# Mutating a nanobody against a Methylophilus DUF4304 protein

The target was a DUF4304 domain-containing protein from an unclassified Methylophilus.

Target sequence: MREYSTIRDAIKSLGATVAEEHLQPEFFGGSAYCVFNANQGSQFRLVWDGKEGYGFLQSATSPEQWQDIGPHLSGVANPQAPKFVELLSIAKALINGTTTV

Starting nanobody, numbered sequentially along the chain: QVQLVESGGGLVQAGGSLTLSCVASGRTSSIKVMGWFRQAPGKEREFVAAIDWRDGSTNYADSVKGRFTISRDDAKNTVYLQMNSLKPEETAVYYCAADRRFVLLSPDSSDDYWGQGTQVTVSS

The predicted pose of the binder on its target:
Amino acid sequence: MREYSTIRDAIKSLGATVAEEHLQPEFFGGSAYCVFNANQGSQFRLVWDGKEGYGFLQSATSPEQWQDIGPHLSGVANPQAPKFVELLSIAKALINGTTTV
Amino acid sequence: QVQLVESGGGLVQAGGSLTLSCVASGRTSSIKVMGWFRQAPGKEREFVAAIDWRDGSTNYADSVKGRFTISRDDAKNTVYLQMNSLKPEETAVYYCAADRRFVLLSPDSSDDYWGQGTQVTVSS
Repeated sequence: MREYSTIRDAIKSLGATVAEEHLQPEFFGGSAYCVFNANQGSQFRLVWDGKEGYGFLQSATSPEQWQDIGPHLSGVANPQAPKFVELLSIAKALINGTTTV
Repeated sequence: QVQLVESGGGLVQAGGSLTLSCVASGRTSSIKVMGWFRQAPGKEREFVAAIDWRDGSTNYADSVKGRFTISRDDAKNTVYLQMNSLKPEETAVYYCAADRRFVLLSPDSSDDYWGQGTQVTVSS
């Protein structure tokens, strides 16, 4: 859960607003996910698998469809780690729509 | 491509018992966890119980510990929820769920597999 909170807070610091957050402390090792608002009303989410200890992003391809995007980030609380930097770059692109419309 | 079909719901008196079943079919080899959630009218879906499909370890919501038991039959790709000492507050639609991860996402997600639900009604 500490790793999840670290990643979540880093994404919030990029300017993302949280649409919903669901903590599952009773579910195998303490899993969670957090949905963020992105550009033009789209959404992405951070997903944390608490039993296997990794997090990753998903982007909404439609209201009921999500697709994995970017790296899996495991055992890392260091925001300078290459996979952490990559994950945050993807999140920033989603928030800003940086492929420019 | 996984289909989940629940059965065993119905009407039962408070203090009674029910067994729910959920049969998984299709491309089930990637499933790591199966479990049960429930949703009462006007409430958010809540976790009930889950089983790790690889090692058989189980996990329960605090509100059902000691009364509910989740189990599996690998040969039938079936998970069971034995519910004992049922309370009227446990009236809800019970959903079976499966995931390739140890995190269960909302029913409006195509990332998880969800059944259609089975109604459990516990009369006082």

All structures and effects on binding described here came from computer prediction, not laboratory measurement.

## Step 1: V103→I/L105→D

V103→I/L105→D appeared detrimental to predicted binding, and the model could not place the variant reliably. In the binder's CDR3, V103 had rested against target S31, V47 and W48, and L105 against Y33, R45 and V47. Isoleucine may have crowded this strand surface, or aspartate may have supplied too little nonpolar contact.

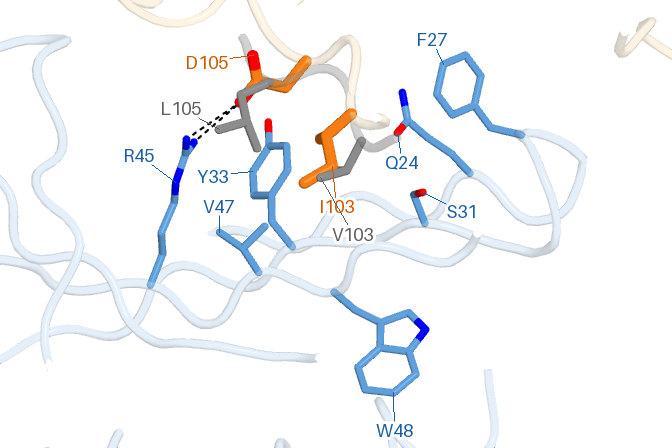
V103→I/L105→D near target S31, Y33, R45, V47 and W48, with old side chains gray, new ones orange and target residues blue. These views use one predicted model apiece and draw its polar contacts as dashes; only those that persist from model to model count as bonds in the text.

## Step 2: I51→V/D55→Y

Variant I51→V/D55→Y showed essentially no change in computed affinity and was set aside. In CDR2, either residue at 51 only grazed target F28. Tyrosine gave up D55's salt bridge to target K51 without finding a steady partner, suggesting that this bridge was dispensable.

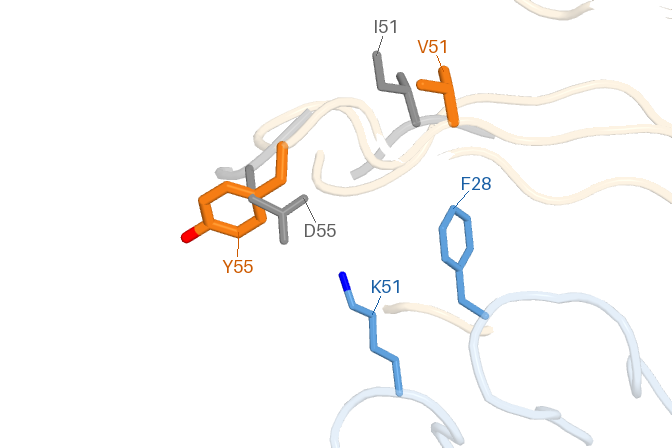
I51→V/D55→Y with target F28 and K51.

## Step 3: A50→S/R101→K

Making A50→S/R101→K lowered predicted binding and left the pose uncertain. Binder A50 in CDR2 had touched target F27 and F28, while R101 in CDR3 lay against F56. A hydroxyl beside two phenyl rings could have been costly, though the mutations were not separated.

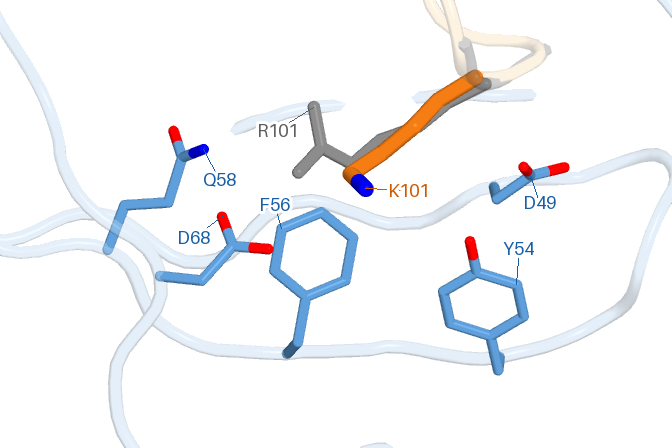
R101→K among target D49, Y54, F56 and D68.

## Step 4: R101→K/L104→F

R101→K/L104→F was likely a wash in the model and was not kept. Lysine preserved the F56 contact and added a salt bridge to target D68. Phenylalanine, like leucine, met target F27 and hydrogen-bonded to Q24 through its backbone. Tolerance of lysine here made A50→S the likelier culprit in step 3.

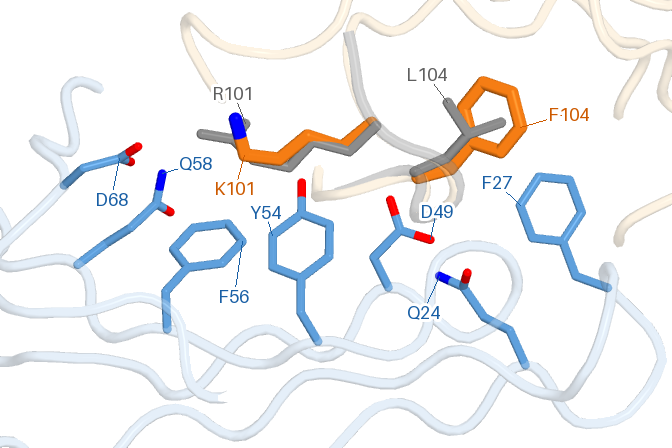
R101→K/L104→F with target Q24, F27, F56 and D68.

## Step 5: D52→E/D111→T

The sequence containing D52→E/D111→T was predicted to bind more loosely, with no dependable pose. Binder D52 had touched target F28 and paired with K51, an arrangement that longer glutamate might have disturbed. Threonine removed a charge near target D68, but any relief of repulsion brought no net benefit.

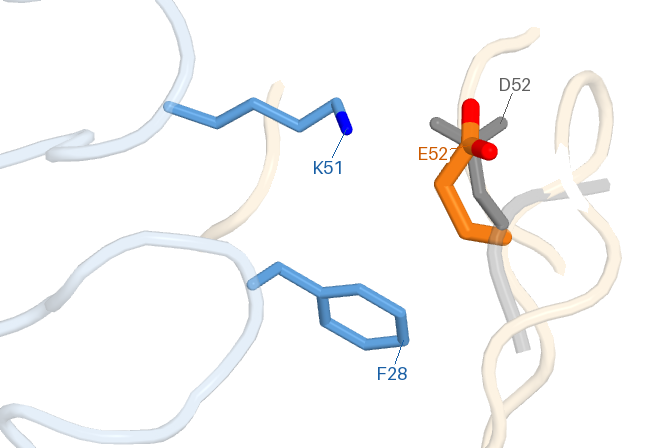
D52→E beside target F28 and K51.

## Step 6: D55→Q/R101→K

With D55→Q/R101→K introduced, modelled binding weakened and the docking became unclear. Glutamine could not replace D55's salt bridge to target K51, and lysine altered the side chain lying on F56. Both losing that bridge and placing lysine at 101 had been tolerated before, so the contacts offered no simple explanation.

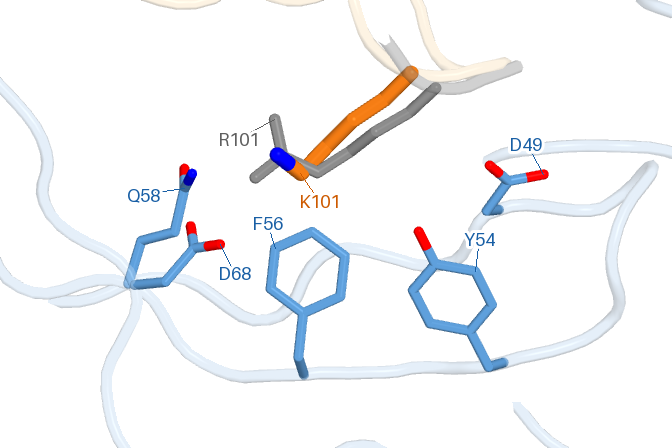
R101→K near target Y54, F56 and D68.

## Step 7: D55→G/L105→P

D55→G/L105→P appeared harmful to predicted binding, and no convincing complex emerged. Glycine removed the charge facing target K51. Proline replaced the leucine covering target Y33, R45 and V47, and its constrained backbone may have bent CDR3 away from them.

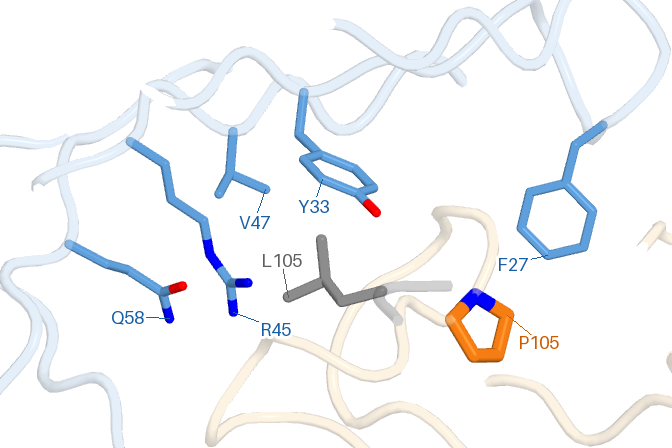
L105→P laid onto the earlier design's pose, near target Y33, R45 and V47.

## Step 8: R54→S/S106→K

Variant R54→S/S106→K left computed affinity about the same and was passed over. Serine surrendered CDR2's salt bridge to target E52, while lysine in CDR3 reached E20 from a position that had only brushed Y33. The two ion pairs may have cancelled, or neither mattered much.

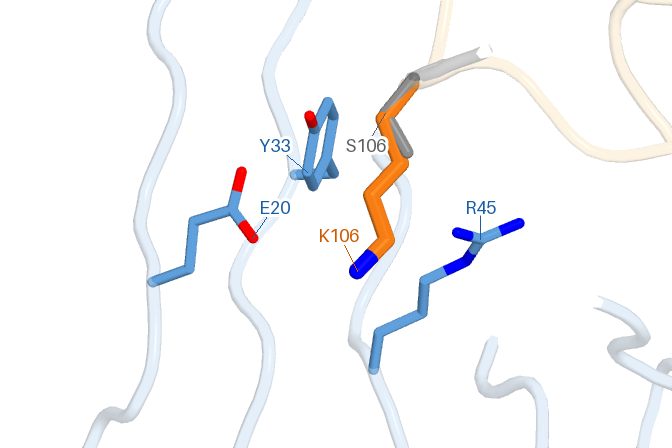
S106→K with target E20, Y33 and R45.

## Step 9: D55→L/L104→K

Making D55→L/L104→K sent predicted binding sharply down, leaving no trustworthy pose. Leucine put a hydrophobic group where aspartate had paired with target K51, and lysine brought a charge to the contact with F27. Either mismatch could have contributed.

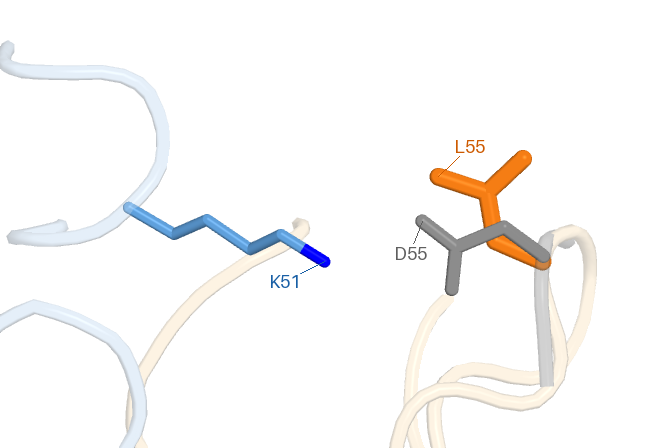
D55→L laid onto the earlier design's pose, beside target K51.

## Step 10: D52→S/N59→V

D52→S/N59→V was likely neutral for predicted binding, so the starting sequence remained the working design. Serine still touched target F28 but lost the K51 salt bridge. Valine, also in CDR2, stayed against F27 and F28 without asparagine's hydrogen bonds to the backbone of target E26 and F27. Nonpolar contact seemed the more important role here.

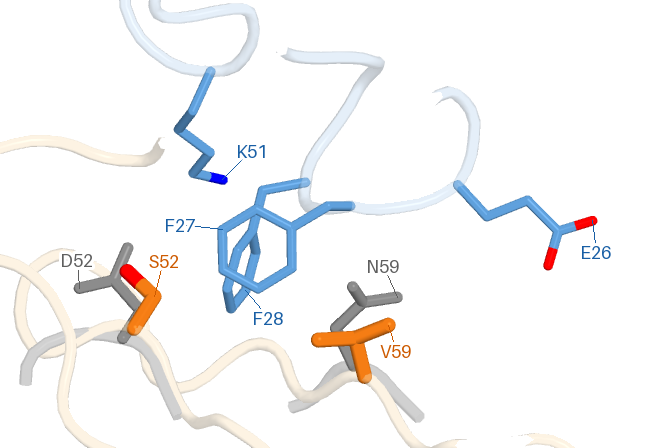
D52→S/N59→V with target E26, F27, F28 and K51.

## Step 11: V33→K/L104→G

The sequence containing V33→K/L104→G was predicted to bind far more loosely and could not be docked with confidence. V33 in CDR1 had touched target F27 and F28, and L104 had touched F27. Adding a charge on one side and deleting a side chain on the other plausibly spoiled the enclosure of these rings.

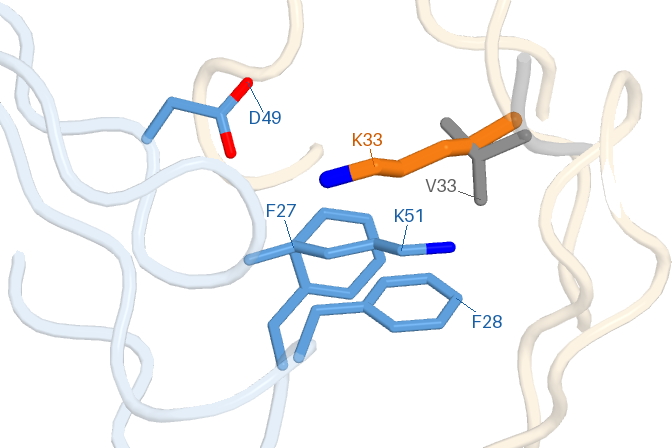
V33→K near target F27, F28, D49 and K51.

## Step 12: N59→V/L104→H

With N59→V/L104→H introduced, modelled binding improved, and this became the working design. Valine again kept the contacts with target F27 and F28 without the hydrogen bonds. Histidine lay against both Q24 and F27, its backbone now bonding to target S31 instead of Q24.

Nearby, binder F102 and V103 lost their S31 contacts, V103 gained D49, and L105 left V47. A polar ring may suit a site between an amide and a phenyl group, although histidine was not tested alone.

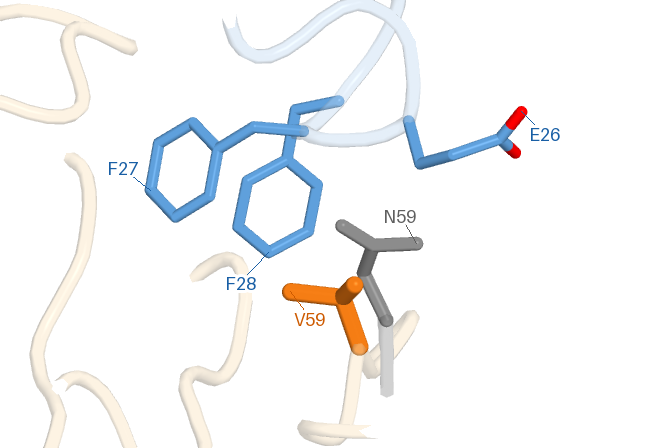
N59→V against target E26, F27 and F28.

## Step 13: R54→K/R101→I

R54→K/R101→I appeared severely detrimental to predicted binding, with no reliable placement. Binder R54 had paired with target E52, while R101 by now hydrogen-bonded to Y54, lay on F56 and paired with D68. Isoleucine could make neither polar interaction and was the stronger suspect, since position 54 had tolerated serine.

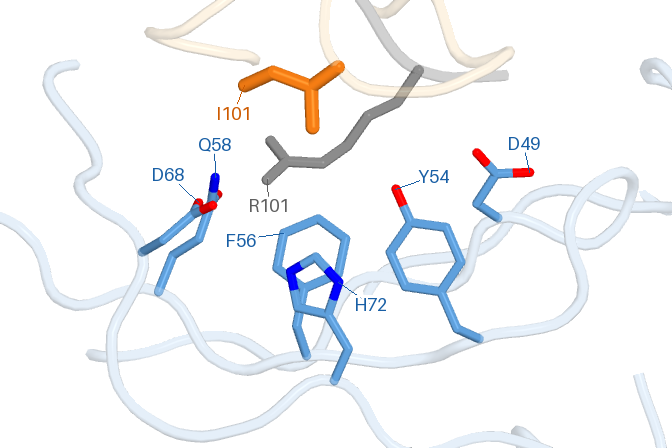
R101→I laid onto the earlier design's pose, among target Y54, F56 and D68.

## Step 14: V33→W/S109→D

Variant V33→W/S109→D gained computed affinity and became the working design. Valine had by then been touching only target F28, whereas tryptophan's broad ring reached F27 too. In CDR3, serine had merely skimmed target R45 and E64, but aspartate formed a salt bridge with R45 and a hydrogen bond to W66. Either mutation could have helped.

Binder F102 and V103 also regained S31, V103 left D49, and the H104 backbone returned from S31 to Q24.

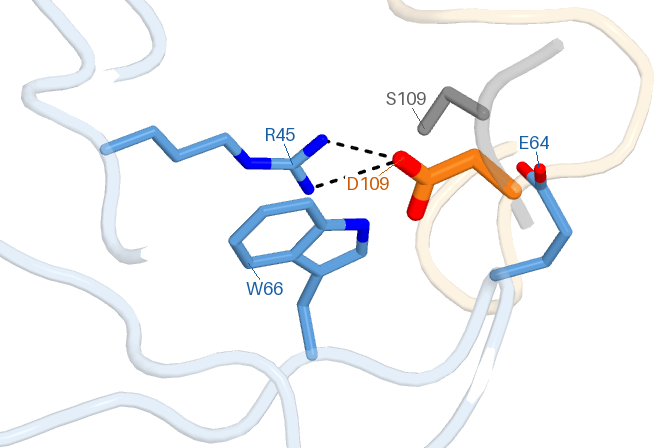
S109→D with target R45, E64 and W66.

## Step 15: F102→H/H104→K

Making F102→H/H104→K reduced predicted binding, although the pose held. Histidine preserved phenylalanine's contacts with target F28, D49, K51 and E52, and added a hydrogen bond to D49. Lysine still met Q24 and F27. Binder K32 lost its salt bridge to E52, but the contacts otherwise explained little; perhaps the smaller ring or the new charge fitted less well.

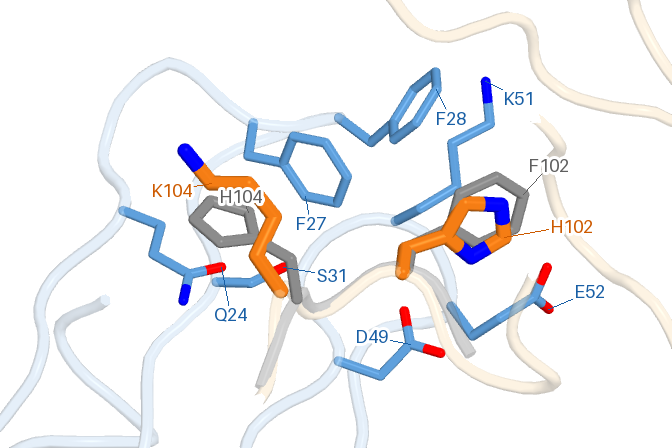
F102→H/H104→K with target Q24, F27, F28, D49, K51 and E52.

## Step 16: R54→W/H104→E

R54→W/H104→E was likely a major setback, and the model found no settled pose. Tryptophan replaced the salt bridge to target E52 with bulk. Glutamate put a negative charge against Q24 and F27, in a stretch of target already rich in acids, which may have been the greater problem.

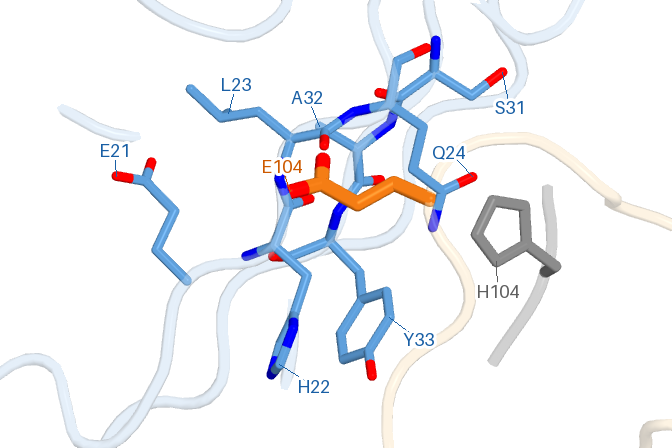
H104→E laid onto the earlier design's pose, near target E21, Q24, S31 and Y33.

## Step 17: I51→F/D111→L

The sequence containing I51→F/D111→L was predicted to bind less tightly. Phenylalanine still only grazed target F28, and neighboring binder A50 lost F27. Leucine found no lasting contact, whereas D111 had come to hydrogen-bond with target Q58. That bond may have outweighed the repulsion from D68, or the bulkier residue at 51 may have shifted CDR2.

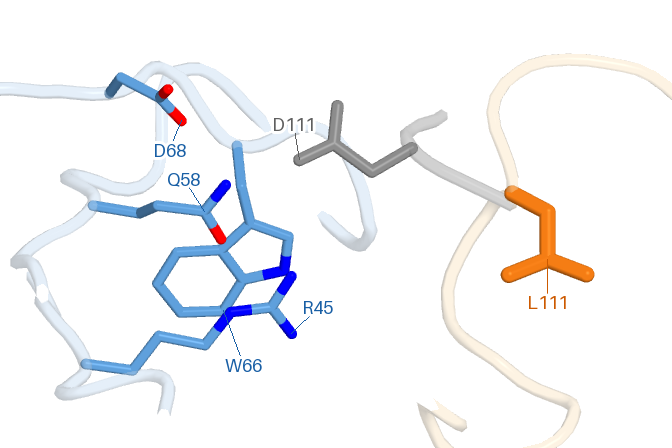
D111→L near target Q58, W66 and D68.

## Step 18: F102→Y/L105→R

With F102→Y/L105→R introduced, modelled binding improved, and both mutations were kept. Tyrosine retained the contacts with target F28, D49, K51 and E52 and the backbone bonds to S31 and D49; its hydroxyl may suit these charged surroundings. Arginine stayed against target Y33, despite approaching the like charge of R45.

Binder R101 also regained its hydrogen bond to Y54, and S110 bonded to the W66 backbone. The gain may therefore have come from how CDR3 settled as a whole.

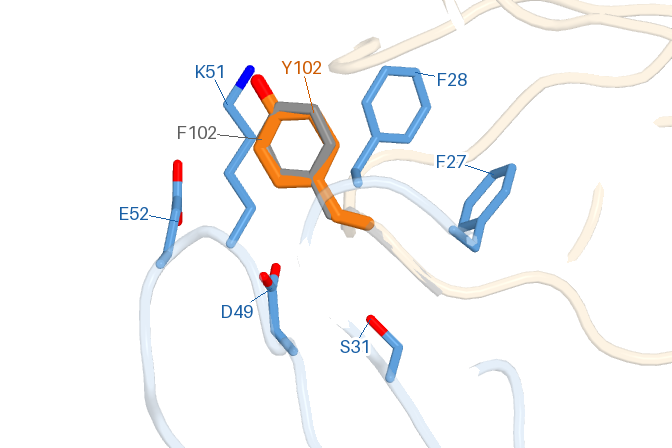
F102→Y among target F28, S31, D49, K51 and E52.

## The resulting design

The best design carried V33→W/N59→V/F102→Y/L104→H/L105→R/S109→D. It was predicted to bind far better than the starting nanobody, with a confidently modelled interface.

Final sequence: QVQLVESGGGLVQAGGSLTLSCVASGRTSSIKWMGWFRQAPGKEREFVAAIDWRDGSTVYADSVKGRFTISRDDAKNTVYLQMNSLKPEETAVYYCAADRRYVHRSPDDSDDYWGQGTQVTVSS

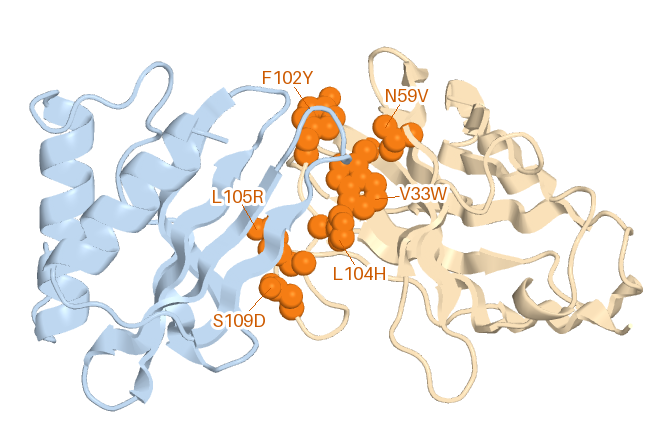
The final complex, with the target pale blue, the binder pale orange and side chains that differ from the start as orange spheres.

## What this target wants

The predictions favored enclosing the target's F27 and F28 with nonpolar and aromatic side chains: binder W33, framework F47, small A50 and V59. In CDR3, they favored a large aromatic residue at 102, with backbone bonds to target S31 and D49, valine at 103, and histidine at 104 against Q24 and F27. Position 105 accepted leucine or arginine against target Y33.

Around this core, the models favored a long basic residue at binder 101 for target F56 and D68, aspartate at 109 for R45, and retaining D111 near Q58. Salt bridges from binder 52, 54 and 55 to target K51 and E52 persisted, though each could be lost in some variant without a net predicted cost.

Predicted binding fell in variants with serine at 50, lysine at 33, isoleucine at 101, a charge or glycine at 104, or aspartate or proline at 105. These are the choices to avoid, provisionally, since each arrived alongside a second mutation.